# Substitutions in a minibinder against a Zf-HC2 domain-containing protein

A methionine surrounded by hydrophobic neighbours marks the binding site on the target, a Zf-HC2 domain-containing protein from Chloroflexota. Both helices of a 65-residue minibinder rest against it.

Target sequence: MDCQTLIHYLSDYIDRELDEALAAEARDHLATCPNCSIVLDSTQKMILMSKFTGQVAIPKTRRAKLWSEIEAAFRERKAED

Starting binder: SFSREEIEQLLEKAEELARRFVEDIRKKQKERGVSASGWTPEIFEKIREQGFIIGIKILLEIASS

In silico complex, binder last:
């Protein structure tokens, strides 16, 4: 696994959405790559800091629908650029 | 459903988190003396996009733990 691949899967790695084989490859890369280790450190810092200061109280049942709306809006904004 | 203003505020906050994410990575690279050799502008843009996605998930409590 190279840096671009680790970064591509970063969100899924954090969410534990990767299968075990791919997750193991990511852990091996992180153990040997200083730059990707820094990326993970900064990710964990952002998660920790945001959970105490920026959390949005949205019911669990509405989160998936909101996520779909956000993705659509984000894609629309990028297409206009 | 959510108002357009609520969605736009969430997106703006996630963009801020993504910007700070990239800045923190570059700061740590400098502090730790780690070269970003081979990391093109395209790689940094992918990092910013992942930071945005993670930021949205955090703000919606999807990416917990």
């Amino acid at each position: 696994m190279d840096c671009q691949t680790l970064i591509h899967y970063l969100s899924d790695y954090i969410d534990r959405e990767l299968d075990e084989a791919l997750a193991a490859e990511a852990r091996d890369h992180l153990a040997t790559c200083p730059n990707c280790s820094i990326v993970l450190d900064s990710t964990q810092k952002m998660i920790l800091m945001s959970k105490f200061t920026g959390q949005v109280a949205i019911p669990k049942t509405r989160r998936a629908k909101l996520w779909s709306e956000i993705e659509a809006a984000f894609r629309e904004r990028k297409a206009e650029d | 459903s959510f108002s357009r203003e609520e969605i736009e505020q969430l997106l703006e906050k996630a963009e801020e988190l993504a910007r700070r994410f990239v800045e923190d990575i570059r700061k740590k690279q400098k502090e730790r003396g780690v070269s970003a050799s081979g990391w093109t502008p395209e790689i940094f843009e992918k990092i910013r996009e992942q930071g945005f996605i993670i930021g949205i998930k955090i703000l919606l409590e999807i990416a917990s733990s």

All structures and binding outcomes here are computed, not measured. Each step alters the working design, the best binder so far, and substituted residues always belong to the binder.

Step 1. I7->L + E45->Q + Q50->L + S65->M changes three marginal positions and Q50, which touches target I7 and L10 and hydrogen-bonds to the S11 backbone. Predicted binding is about the same. Binder L50 keeps those neighbours and M65 reaches target I14 and I47, so the hydrogen bond appears dispensable or compensated.

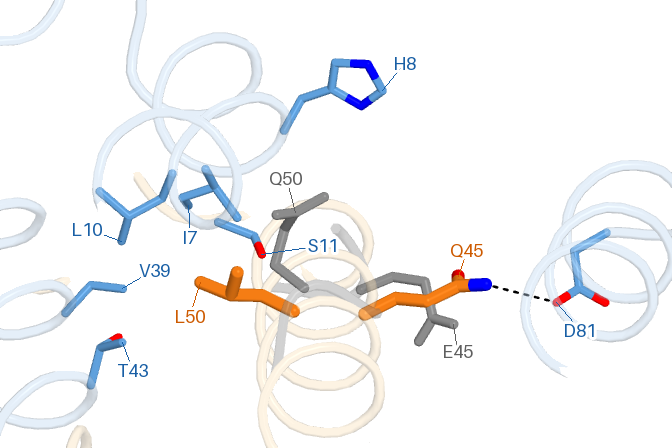
Q50->L and E45->Q with target I7, L10, S11 and D81; old side chains are gray, new ones orange and target residues blue. Throughout, dashed lines are the polar contacts of just the one model drawn; only those that persist from model to model count as bonds in the text.

Step 2. In F21->I + Q29->K + A36->T + I47->R, the original F21 contacts target L10, S42, T43 and M46. Binder Q29 hydrogen-bonds to target N35, which A36 grazes, and binder I47 meets target I7. The variant ranks far lower. No reliable complex emerges; placing arginine against a hydrophobic residue is one possible cause.

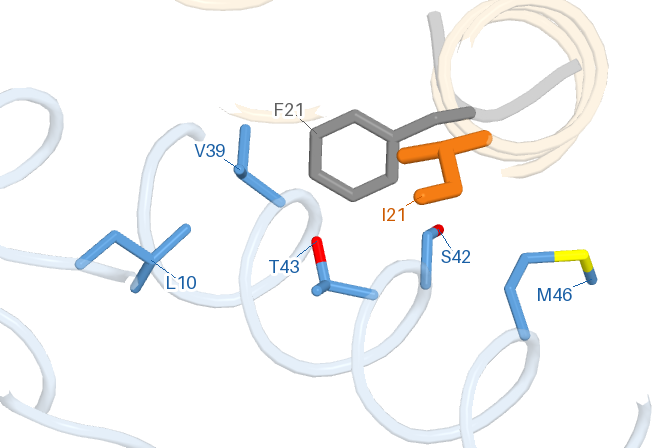
F21->I with target L10, S42, T43 and M46.

Step 3. F21->I + K28->R + I43->L + F52->L alters F21 alongside residues touching target I38 and S42, Q4, and F74, respectively. The ranking hardly moves. Binder I21 retains target T43 and M46, while R28 pairs with target D41, suggesting that isoleucine alone does not explain step 2.

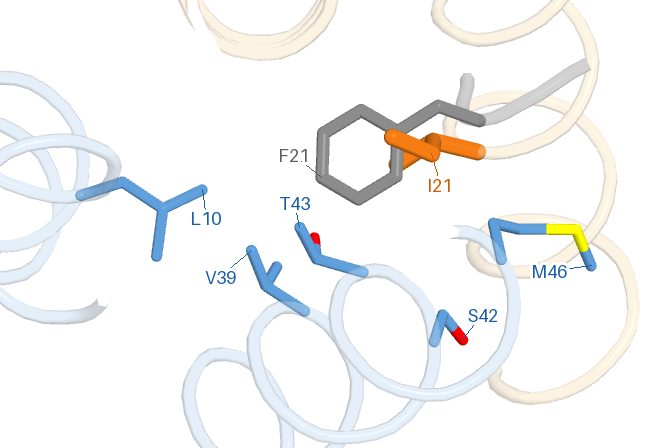
F21->I beside target V39, T43 and M46.

Step 4. L10->V + L17->H + A36->L + G51->M replaces leucines lying against target I70 and M46, and small residues skimming target N35 and M46. Predicted binding is weaker. Binder M51 reaches target T43, but D24 loses its hydrogen bond to target S42. Crowding, or polar histidine beside the target methionine, may contribute.

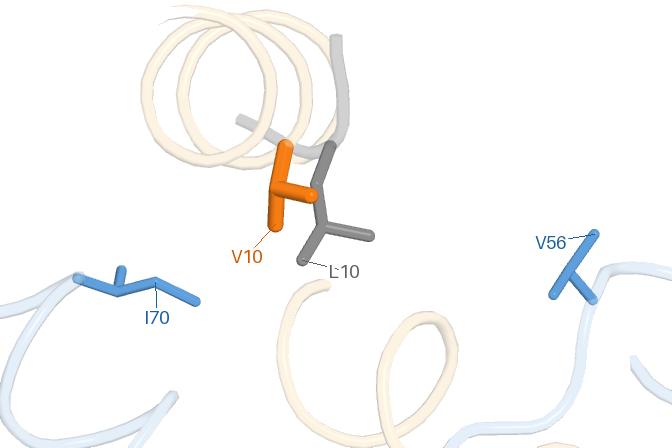
L10->V with target V56 and I70.

Step 5. S65->D changes the binder's last residue, which has no stable target partner. Predicted binding is essentially unchanged. Aspartate finds no partner either, probably explaining why its charge matters little.

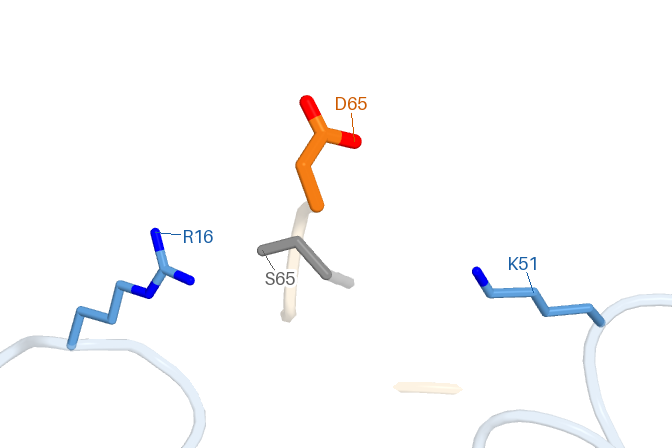
S65->D with target R16 and K51.

Step 6. E15->Y + F21->L + K28->N + S65->Q affects a salt bridge to target R77, packing around M46, a hydrogen bond to S42, and the binder's free end. The design ranks about level. Binder Y15 and N28 hydrogen-bond to target R77 and S42, respectively, and L21 keeps most of the packing, plausibly preserving the fit.

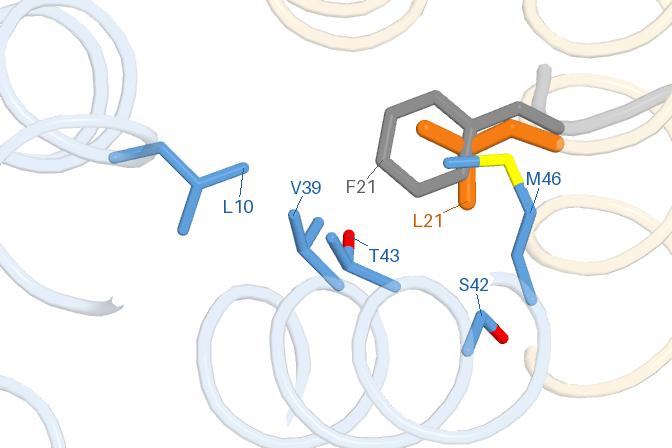
F21->L with target S42, T43 and M46.

Step 7. Q29->W replaces a first-helix glutamine that hydrogen-bonds to target N35 and leans on I38. The result is a predicted loss. Tryptophan touches both without that bond, and binder I25 loses target I38, suggesting that the large ring disturbs nearby packing.

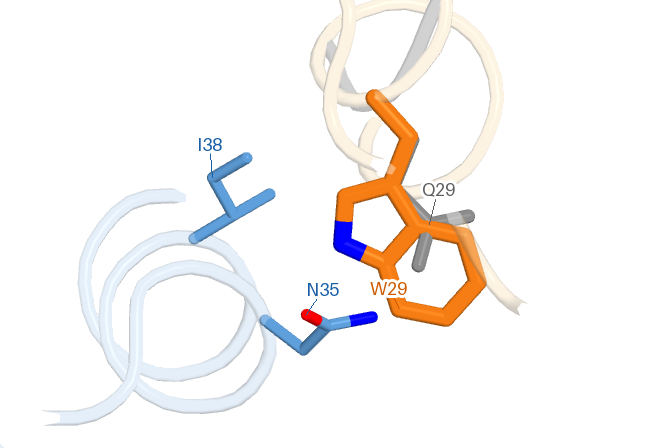
Q29->W with target N35 and I38.

Step 8. F21->L alone removes the first-helix ring contacting target L10, S42, T43 and M46. Little changes in predicted binding. Leucine keeps only target S42 and T43, so an aromatic ring appears unnecessary here.

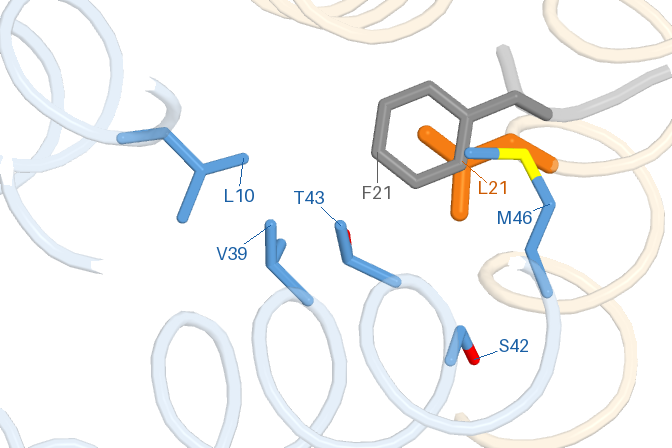
F21->L amid target L10, S42, T43 and M46.

Step 9. F2->H + Q29->M + L60->F + E61->Q involves residues touching target I58 and L66; N35 and I38; R63, L66 and W67; and R63, respectively. The variant ranks much as before. Binder H2 disengages, while F60 meets target I58, L66 and I70, perhaps compensating. Binder M29 lacks the hydrogen bond to target N35, pointing toward bulk as the difficulty in step 7.

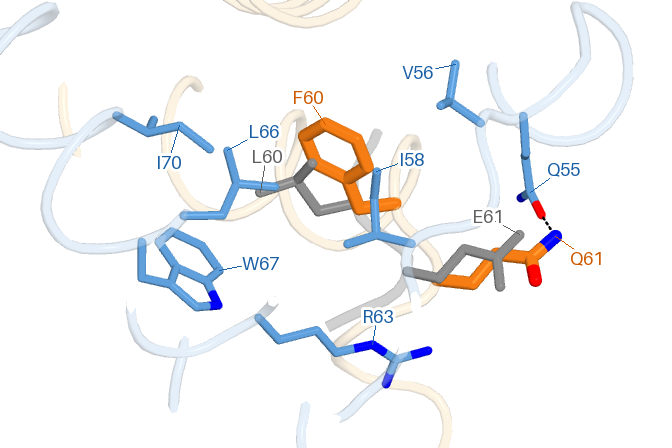
L60->F and E61->Q with target Q55, I58, R63, L66 and I70.

Step 10. Q29->F + I47->E + I58->F + S64->E changes the partners of target N35, I7 and the M46/I47/S50 patch, plus an unengaged serine. A large predicted loss follows. The binder cannot be placed with confidence; added aromatic bulk or a carboxylate facing target I7 could be responsible.

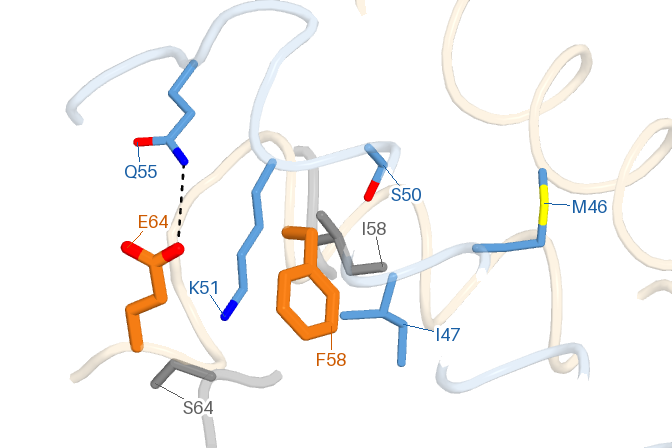
I58->F and S64->E with target M46, I47, S50 and K51.

Step 11. I25->F + Q29->F + K57->R + E61->S replaces two residues covering target I38, a lysine engaging target S11, D15 and W67, and a glutamate paired with target R63. Predicted binding is far weaker. Without a dependable structure, crowding by two rings on adjacent helical turns is only a conjecture.

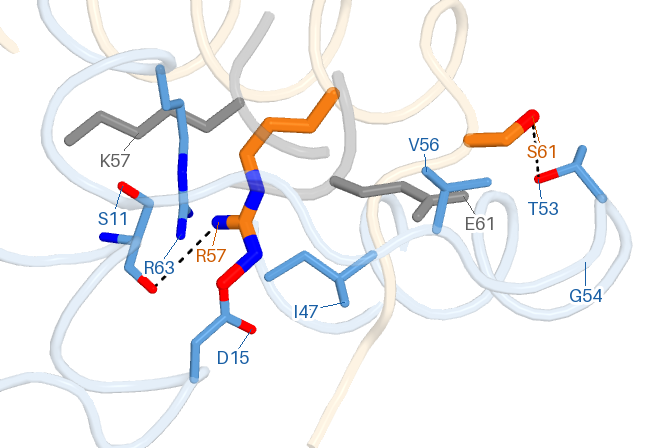
K57->R and E61->S with target S11, D15 and R63.

Step 12. I58->R puts a charge in the second helix, where isoleucine contacts target M46, I47 and S50. The variant is predicted to bind more tightly and becomes the working design. Arginine keeps target I47 and forms a salt bridge to D15, while binder L17 gains target M49 and S50. Its hydrocarbon stem and charged tip likely suit this boundary between hydrophobic and acidic surface.

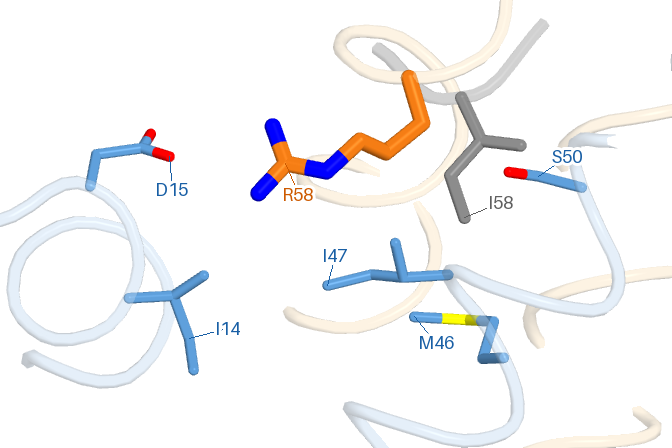
I58->R with target D15, M46, I47 and S50.

Step 13. In F2->L + L17->A + Q50->Y + S64->D, the outgoing residues respectively contact the target around L66, cover M46, M49 and S50, engage I7, L10 and S11, and graze R63. The combination is expected to hurt greatly. Binder Y50 hydrogen-bonds to target T43 and D64 pairs with target R63, but L2 and A17 scarcely reach the target. Lost hydrophobic packing may outweigh the new polar contacts.

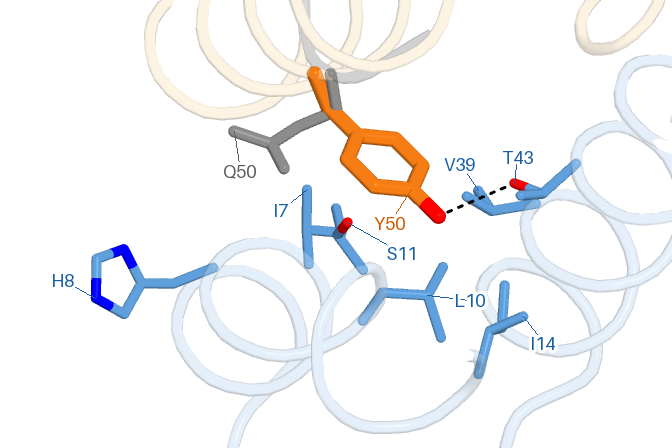
Q50->Y with target I7, L10, S11 and T43.

Step 14. F21->W + I54->P + K57->R + L59->A changes two residues sharing target L10 and M46, along with partners of target D15 and G54. It ranks far below the working design. The bound arrangement is uncertain, though proline, lacking a backbone amide hydrogen, may disrupt the second helix.

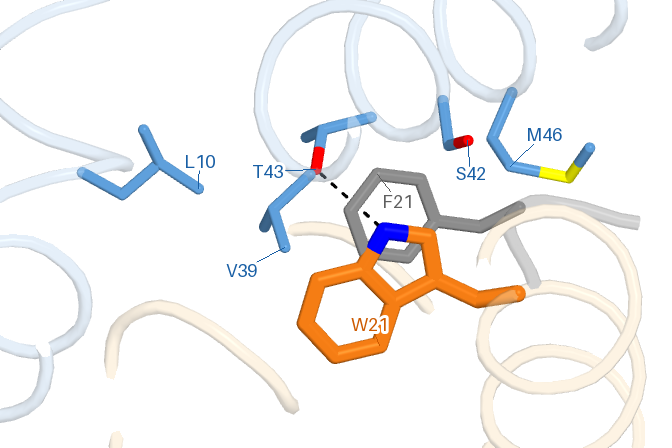
F21->W with target L10, T43 and M46.

Step 15. E15->Y + V34->T + K57->L + L60->F replaces a now unpaired glutamate, a loop valine on target P34, N35 and I38, the lysine bonded to target S11 and D15, and a leucine on target W67. Binding is predicted to be much weaker. Binder Y15 and F60 add contacts, but L57 retains only target W67. Losing the lysine's polar interactions is a plausible cause, though not isolated.

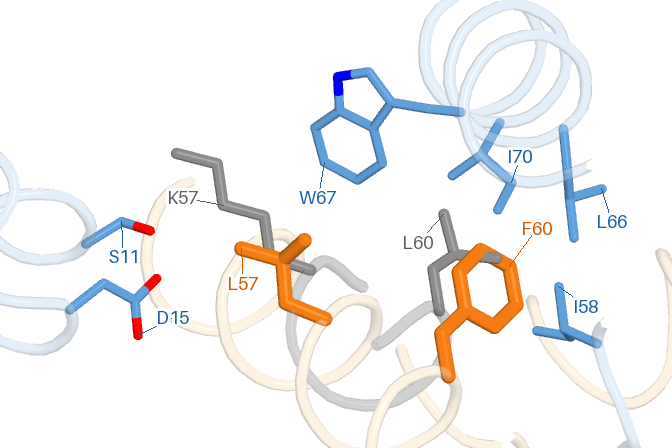
L60->F and K57->L with target S11, D15, L66 and W67.

Step 16. S3->N + I25->V + G55->A + L60->V alters residues that respectively graze target R62, cover I38, V39 and S42, skim M46, and touch W67. This brings a predicted gain, and all four enter the working design. Binder V25 keeps target I38 and V39, A55 stays marginal, and N3 and V60 have no lasting partners. The contacts do not explain the gain; alanine may stabilize the helix better than glycine.

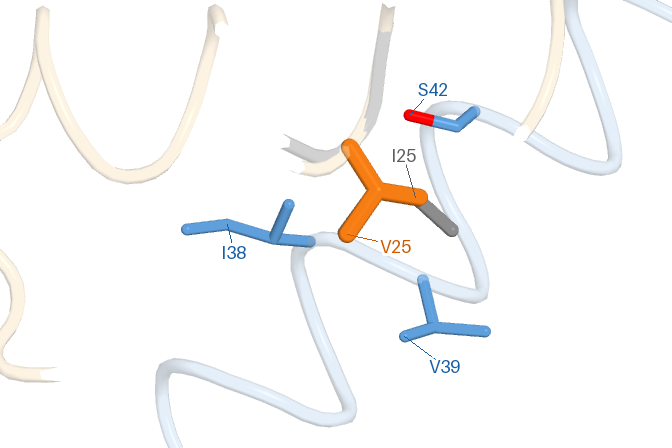
I25->V with target I38, V39 and S42, the old binder overlaid on the new pose.

Step 17. E16->D + R20->K + K46->F + K57->V changes three residues with little or no target contact, plus the lysine bonded to target S11 and D15. The predicted loss is large. Binder F46 settles against target Q4 and I7, while V57 meets only target W67. The missing lysine is again suspect, although variants with arginine there also rank far lower, and each carries other substitutions.

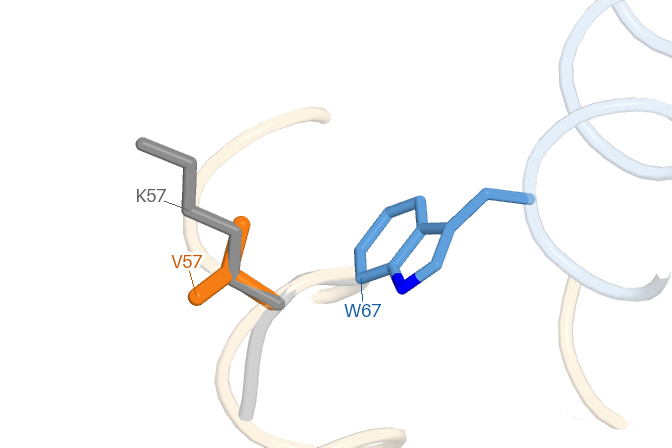
K57->V with target W67.

The best design comes from step 16. It carries S3->N + I25->V + G55->A + I58->R + L60->V, ranks higher than the start and has a confidently predicted interface.

Final binder: SFNREEIEQLLEKAEELARRFVEDVRKKQKERGVSASGWTPEIFEKIREQGFIIAIKRLVEIASS

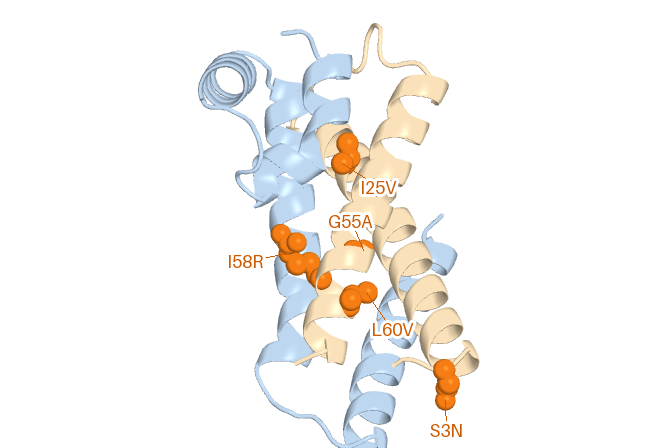
The final complex, with the target pale blue, the binder pale orange and side chains differing from the start as orange spheres.

The predictions favor a hydrophobic centre with polar edges. Binder L17, F21 and I54 surround target M46, with leucine also tolerated at 21. Binder V25 and V34 cover target I38, while binder W39 and I47 cover target I7. At the edges, binder D24 and R32 complement target K45 and D41, and the long, positive K57 and R58 both pair with target D15. Only R58 has a predicted benefit shown in isolation.

The predictions disfavor tryptophan at binder position 29. More tentatively, because the evidence comes from combined substitutions, they argue against phenylalanine at 29, small or polar residues at 17, charge at 47, proline at 54 and replacing the lysine at 57.